The target is argininosuccinate lyase from Rhodobacterales.

Target sequence: MKATLRLTLATLALAATTLQAAAYDRTVRIHNDTGLTLVRFQSTNSGAKRWGSDVMGASTLPTGGAMKLHFDNAEGYCEFDFKAVFSDGTVLQKARVNVCETGDYYYTE

Starting nanobody, numbered sequentially along the chain: QVQLQESGGGLVQAGGSLRLSCAASGRTSSINAMGWFRQAPGKEREFVATIDWDDGATYYTDSVKGRFTISRDNAKNTVYLQMNSLKPDDTAVYYCAAINSQRYNWKNPSDYDYWGQGTQVTVSS

Predicted structure:
């Protein structure tokens, strides 16, 4: 709510340059608000047949945390599928996230 | 609609090996994971192993780690459970199961959408 409005106002304050940069900057802040620890995260462009590599490795994202991920690619894809695995074995998949238009993505309970 | 058919169960001596197979048919393109559960007499159905259908990641219950190997052949829509160093405590009906949901916990039998009929594995001393 306030964070999204402030993000919108910040982008409005820099509209001519920030919107251009955001269109080329495929950066999404992933928030873990689930009560669980995020232990694997994979993505792929939505047209692909296979998931990309897990970006977490030995790292984890505890509940209340956030991480910034970059989805830059030579092909210019904006739509990505997300796959998140949590410490209790929960798997959440979401198709067709537009990372060119999404600054913050929230995993919630 | 997905149908699962197990095979490969039987009687084996302790220390021996068996390989279970489970072939999936029907609308298999939506499968996200396949795995094995087992149920011994007087016990609840227990998670054994699961393989992610896309990236091949494998998960095992602790009591079978190092002895059992789950694998897949996506072209045949078949999952395998290679069971080595079998113990009498491994005696159970083994069930193949599959998930087509986008949200699930692979340890939880209620999150598996399709189930096979089960195949008996009996390990004698």

No binding was measured; all structures and effects described here come from a structure prediction model.

## Round 1: D52F and D55T

Substituting D52F and D55T in CDR2 made predicted binding much weaker. The binder's Asp52 had formed a salt bridge with target Lys83, while Asp55 paired with target Arg40 and hydrogen-bonded to Gln42. The variant could not be placed reliably, plausibly because neither new side chain complements these positive charges.

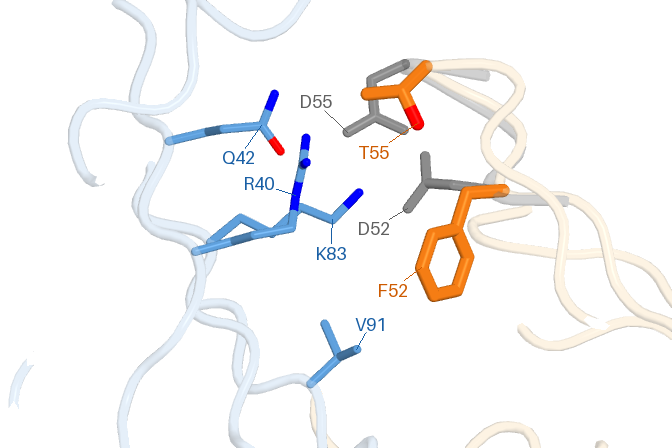
D52F and D55T near Arg40, Gln42 and Lys83, with old side chains gray, new ones orange and target residues blue. Only one of the repeated predictions is pictured each time, with dashes for its possible hydrogen bonds; the discussion ignores those that don't recur across predictions.

## Round 2: Y104L and N105L

The CDR3 pair Y104L and N105L ranked far below the starting design. Tyr104 had lain against target Val91, sharing a backbone hydrogen bond with it. Asn105 had hydrogen-bonded to the backbone of target Asp88 and rested on Gly89 and Thr90. Leucine offers neither a ring nor a polar amide, and no dependable pose emerged.

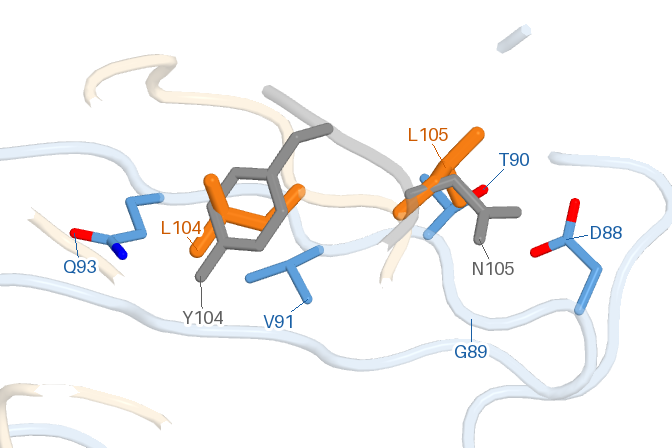
Y104L and N105L overlaid on the earlier pose, beside target residues Asp88 to Val91.

## Round 3: N32H and W106N

N32H in CDR1 with W106N in CDR3 was predicted to be deleterious. Asn32 had only grazed target Gln93, whereas Trp106 covered target Val85, Gly89 and Val91. The new pose was uncertain. A small polar residue probably suits that nonpolar patch poorly, although His32 may also have contributed.

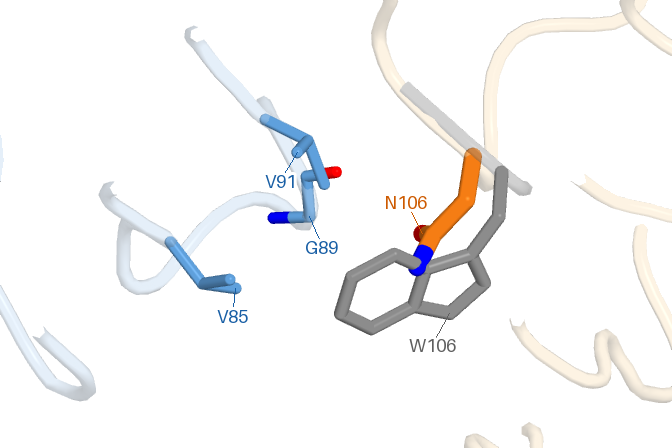
W106N with target Val85, Gly89 and Val91.

## Round 4: Y104I

Y104I alone gave much weaker predicted binding. The model no longer settled on a complex, suggesting that branched isoleucine cannot replace the flat tyrosine ring against target Val91, despite being hydrophobic.

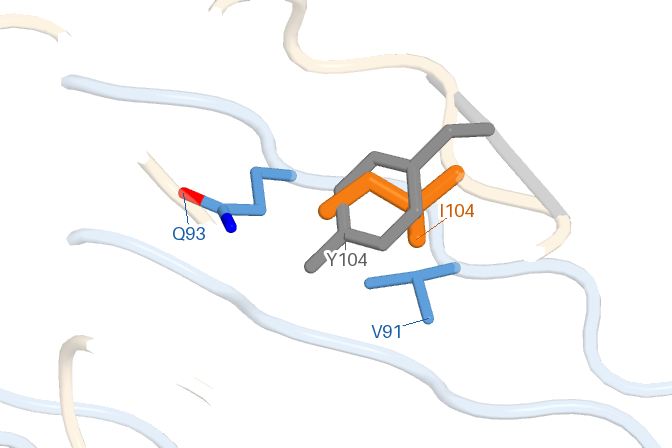
Y104I overlaid on the earlier pose, with target Val91 and Gln93.

## Round 5: N32R and Y104L

Combining N32R with Y104L ranked far lower. A long cation replaced the amide near target Gln93, and the ring on target Val91 was again removed. No reliable pose was found, consistent with round 4, though either substitution could be responsible.

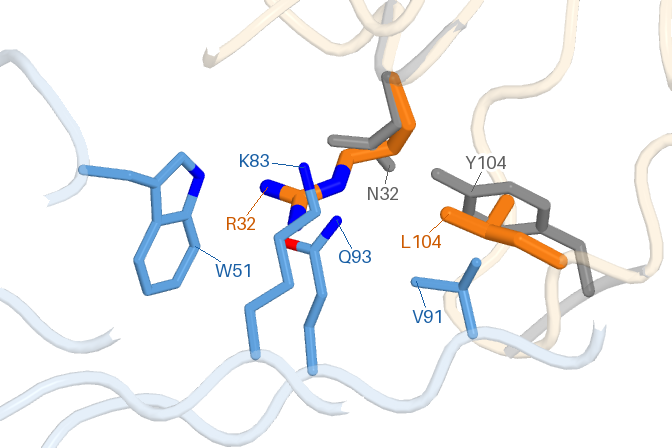
N32R and Y104L overlaid on the earlier pose, with target Trp51, Lys83, Val91 and Gln93.

## Round 6: D54G and Q102L

D54G in CDR2 with Q102L in CDR3 ranked far higher, and the variant became the best design so far. Asp54 had hydrogen-bonded to and leaned against target Trp51, which Gly54 only brushed. Leu102 kept the backbone hydrogen bond and packing that glutamine had made with target Gln93. No added contact explains the gain. Glycine may relieve strain in the loop, or leucine may fit better, but their effects were not separated.

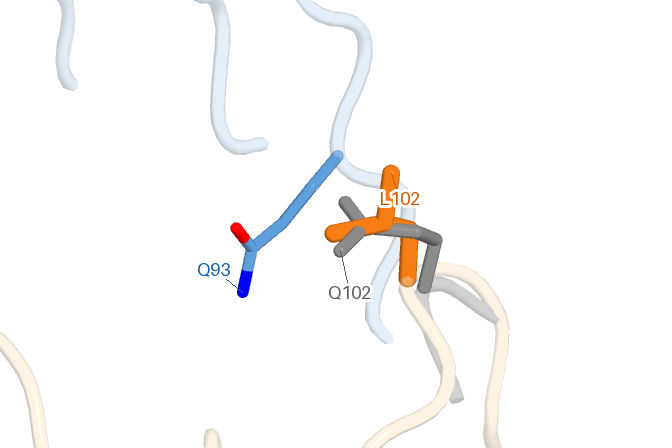
Q102L beside target Gln93.

## Round 7: A33F and W106F

A33F in CDR1 with W106F was predicted to be beneficial, and both were carried forward. Ala33 had made no consistent contact, whereas Phe33 reached target Val91. Phe106 lost tryptophan's side-chain hydrogen bond to target Gly89, but kept the backbone bond and packing there and also met Val91. Elsewhere, binder Tyr104 gained a hydrogen bond to target Gln93, and Asp55 lost a salt bridge it had by then formed with target Lys83. Enclosing Val91 with aromatic rings may account for the joint gain.

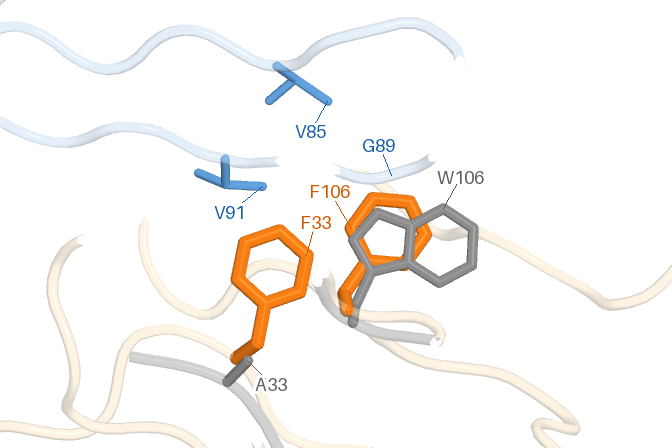
A33F and W106F with target Val85, Gly89 and Val91.

## Round 8: D52Y

With D52Y, predicted binding was much weaker than for the best design so far. Tyrosine removed the charge that paired with target Lys83, and the pose became uncertain. This single substitution suggests that position 52 needs an acid, a small side chain, or both.

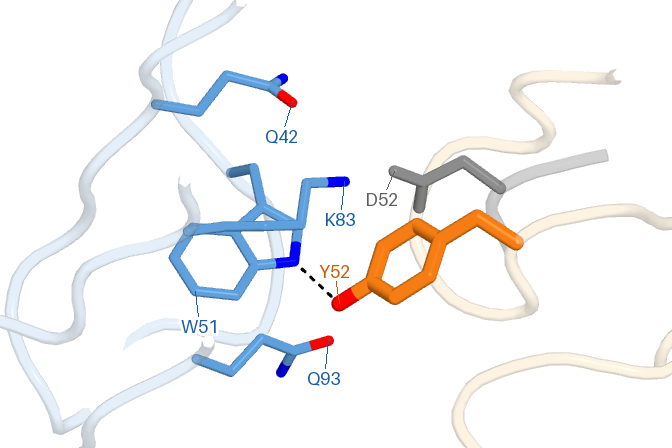
D52Y with target Gln42, Trp51, Lys83 and Gln93.

## Round 9: N32S and G54L

N32S together with G54L ranked far lower. Ser32, like asparagine, made only marginal contact with target Gln93. Leu54 settled against target Trp51, which glycine had merely skirted. The contacts do not explain the loss, though bulk at position 54 may constrain the loop.

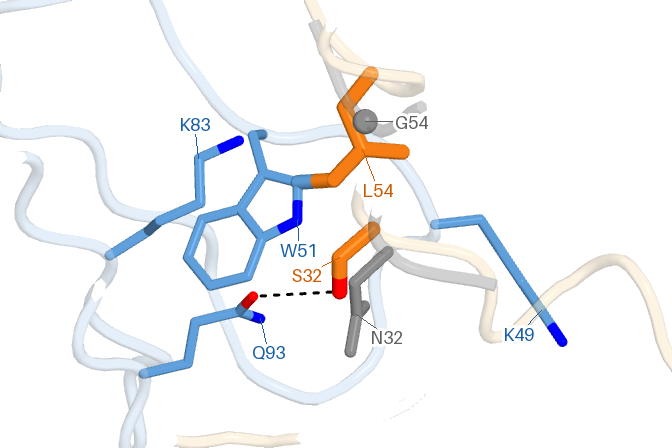
N32S and G54L with target Lys49, Trp51, Lys83 and Gln93.

## Round 10: R103S and Y104S

The CDR3 substitutions R103S and Y104S were predicted to be deleterious. Ser103 kept arginine's contact with target Leu92 and added a hydrogen bond to the Gln93 backbone. Ser104 retained the backbone bond to target Val91, but lost the ring's packing there and the hydrogen bond to Gln93. Binder Leu102 also lost its backbone bond to Gln93. These losses apparently outweighed new contacts from binder Ala57 and Phe106 to target Arg40 and Val85, respectively.

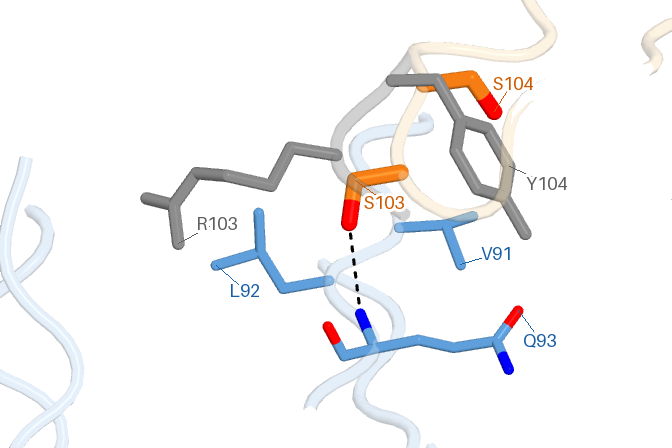
R103S and Y104S along target Val91, Leu92 and Gln93.

## Round 11: A57V

A57V in CDR2 gave stronger predicted binding and was retained in the best design so far. Alanine had scarcely reached target Arg40, whereas valine rested against it. The extra methyl groups probably fill space beside the arginine while leaving its charge available for salt bridges.

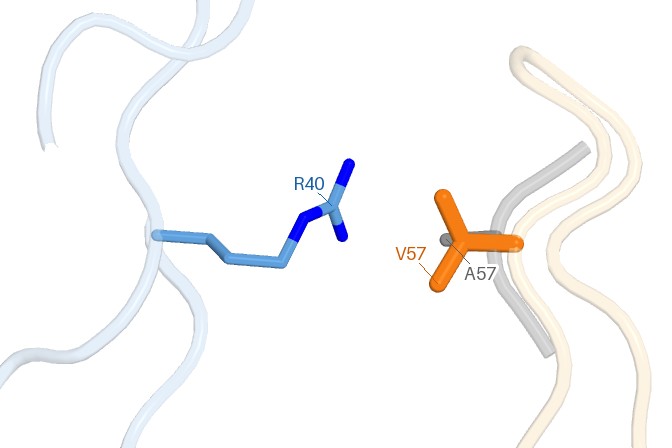
A57V beside target Arg40.

## Round 12: N32K

N32K was predicted to be strongly deleterious. Lysine made fuller contact with target Gln93 than asparagine had, and binder Asp55 regained its salt bridge with target Lys83. These additions leave the result unexplained; Asn32 may instead matter for the shape of CDR1.

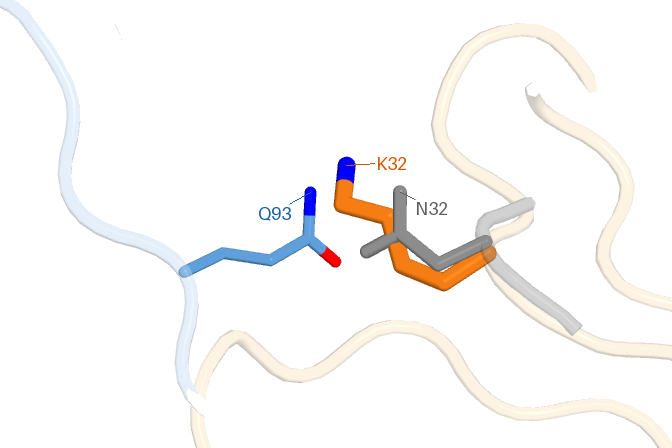
N32K beside target Gln93.

## Round 13: R103Q and Y104G

R103Q with Y104G ranked far below the best design so far. Gln103 still lay against target Leu92, but Gly104 kept only the backbone bond to target Val91. Losing the ring and its hydrogen bond to Gln93 is the likelier cause, and a renewed salt bridge from binder Asp55 to target Lys83 did not compensate.

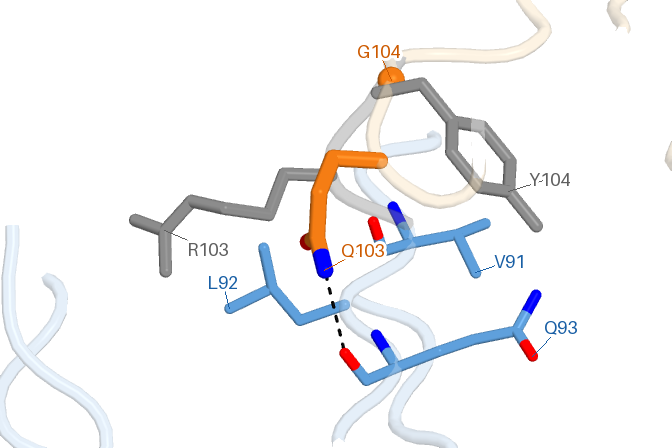
R103Q and Y104G along target Val91, Leu92 and Gln93.

## Round 14: Y104F and N105L

Predicted binding was much weaker with Y104F and N105L, and the binder's placement was unreliable. Phenylalanine preserved the ring but lacked the hydroxyl for bonding to target Gln93. Leucine could not reproduce asparagine's hydrogen bond to the target Asp88 backbone. Either polar group could have been important.

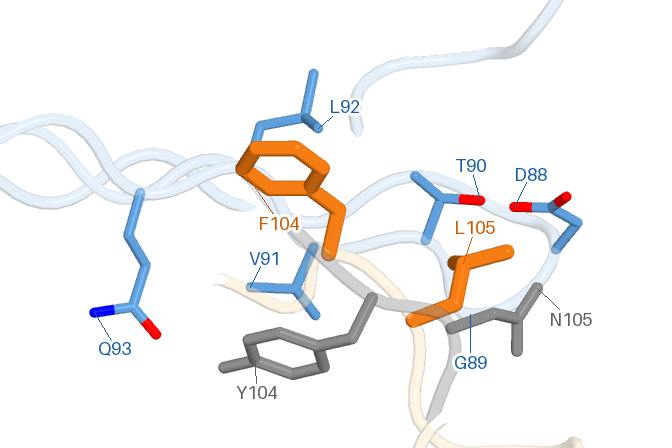
Y104F and N105L overlaid on the earlier pose, along target residues Asp88 to Gln93.

## Round 15: G54I and V57D

The CDR2 pair G54I and V57D ranked far lower. Ile54 pressed against target Trp51, and Asp57 replaced valine's packing on target Arg40 with a salt bridge. Binder Asp55 meanwhile switched from Arg40 to target Lys83. The added acid may have competed with Asp55, and bulk at position 54 again accompanied a loss.

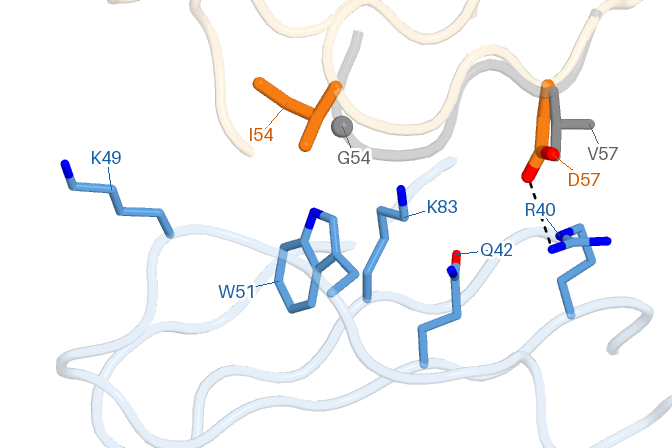
G54I and V57D with target Arg40, Gln42, Trp51 and Lys83.

## Round 16: D52Y and V57W

D52Y combined with V57W was predicted to be strongly deleterious. Asp52 had by now bridged both Arg40 and Lys83 of the target, with Val57 lying against Arg40. The variant had no trustworthy pose. Because D52Y alone had done the same, little can be concluded about Trp57.

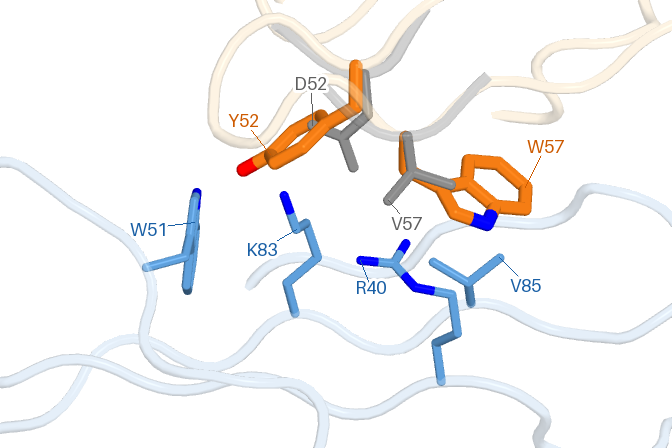
D52Y and V57W overlaid on the earlier pose, with target Arg40, Trp51, Lys83 and Val85.

## Round 17: N32L and K107R

N32L with K107R in CDR3 gave much weaker predicted binding. Leu32 stayed at the fringe of target Gln93. Arg107 lightly touched target Ser87, Asp88 and Gly89, where lysine had brushed only Asp88. Binder Asp55 gained a salt bridge to target Lys83, and Asn105 a further hydrogen bond to Asp88. The contacts offer no explanation, although the loss fits the other substitutions of Asn32.

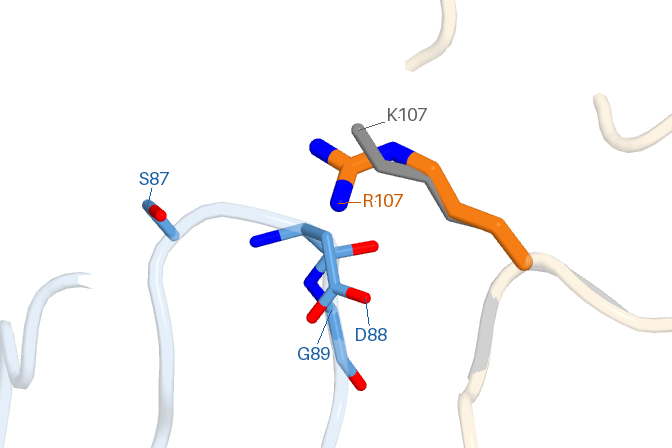
K107R near target Ser87, Asp88 and Gly89.

## Round 18: Y59M and N105S

Y59M in CDR2 with N105S ranked far lower, and the pose was again uncertain. Methionine lacks the hydroxyl suited to Tyr59's hydrogen bond with target Arg40. Serine may be too short to reach the target Asp88 backbone as Asn105 did. Neither effect was isolated.

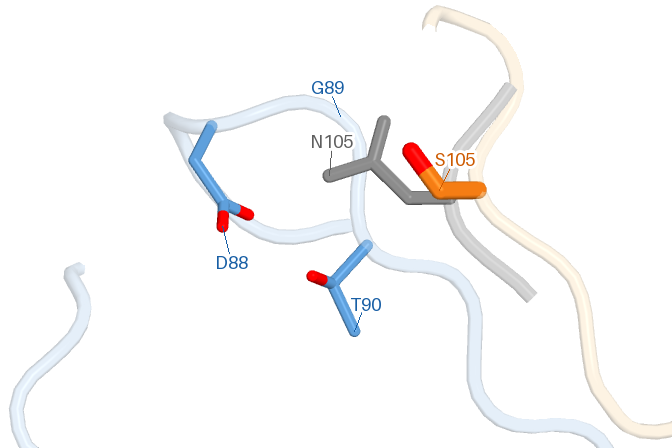
N105S overlaid on the earlier pose, with target Asp88, Gly89 and Thr90.

## Final design and target preferences

The best design overall came from round 11 and carried A33F, D54G, A57V, Q102L and W106F. It ranked far above the start, with a confidently predicted interface.

Final sequence: QVQLQESGGGLVQAGGSLRLSCAASGRTSSINFMGWFRQAPGKEREFVATIDWGDGVTYYTDSVKGRFTISRDNAKNTVYLQMNSLKPDDTAVYYCAAINSLRYNFKNPSDYDYWGQGTQVTVSS

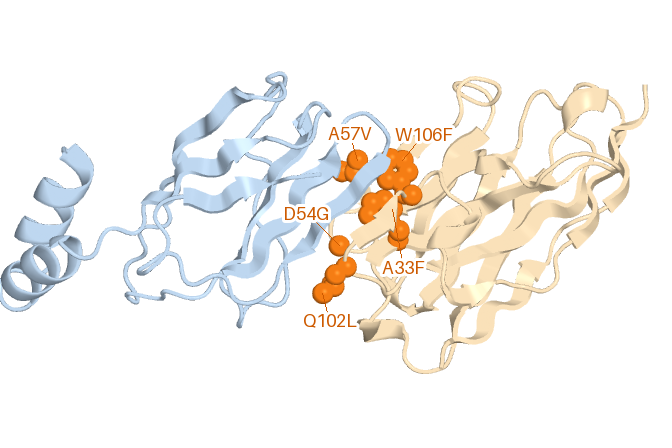
The final complex, with the target pale blue, the binder pale orange and side chains differing from the start as orange spheres.

The predictions favor a binder that engages two features of this target. Target Arg40 and Lys83 are best met by CDR2 acids at positions 52 and 55, with compact, nonpolar Val57 and hydrogen-bonding Tyr59 beside Arg40. The target strand from Gly89 to Gln93 pairs with the CDR3 backbone at positions 102, 104 and 106. Along it, the favored arrangement surrounds target Val91 with aromatic Phe33, Tyr104 and Phe106, with Leu102 against target Gln93, Arg103 against Leu92, and polar Asn105 reaching the Asp88 backbone.

The predictions disfavor an aromatic residue at binder position 52, a nonaromatic one at 104, and replacement of Asn32 despite its marginal contact. Bulk in place of Gly54, an acid at 57, and loss of Asn105 or the ring at 106 also appear best avoided, although these were tested only in pairs. Added contacts alone did not ensure stronger predicted binding.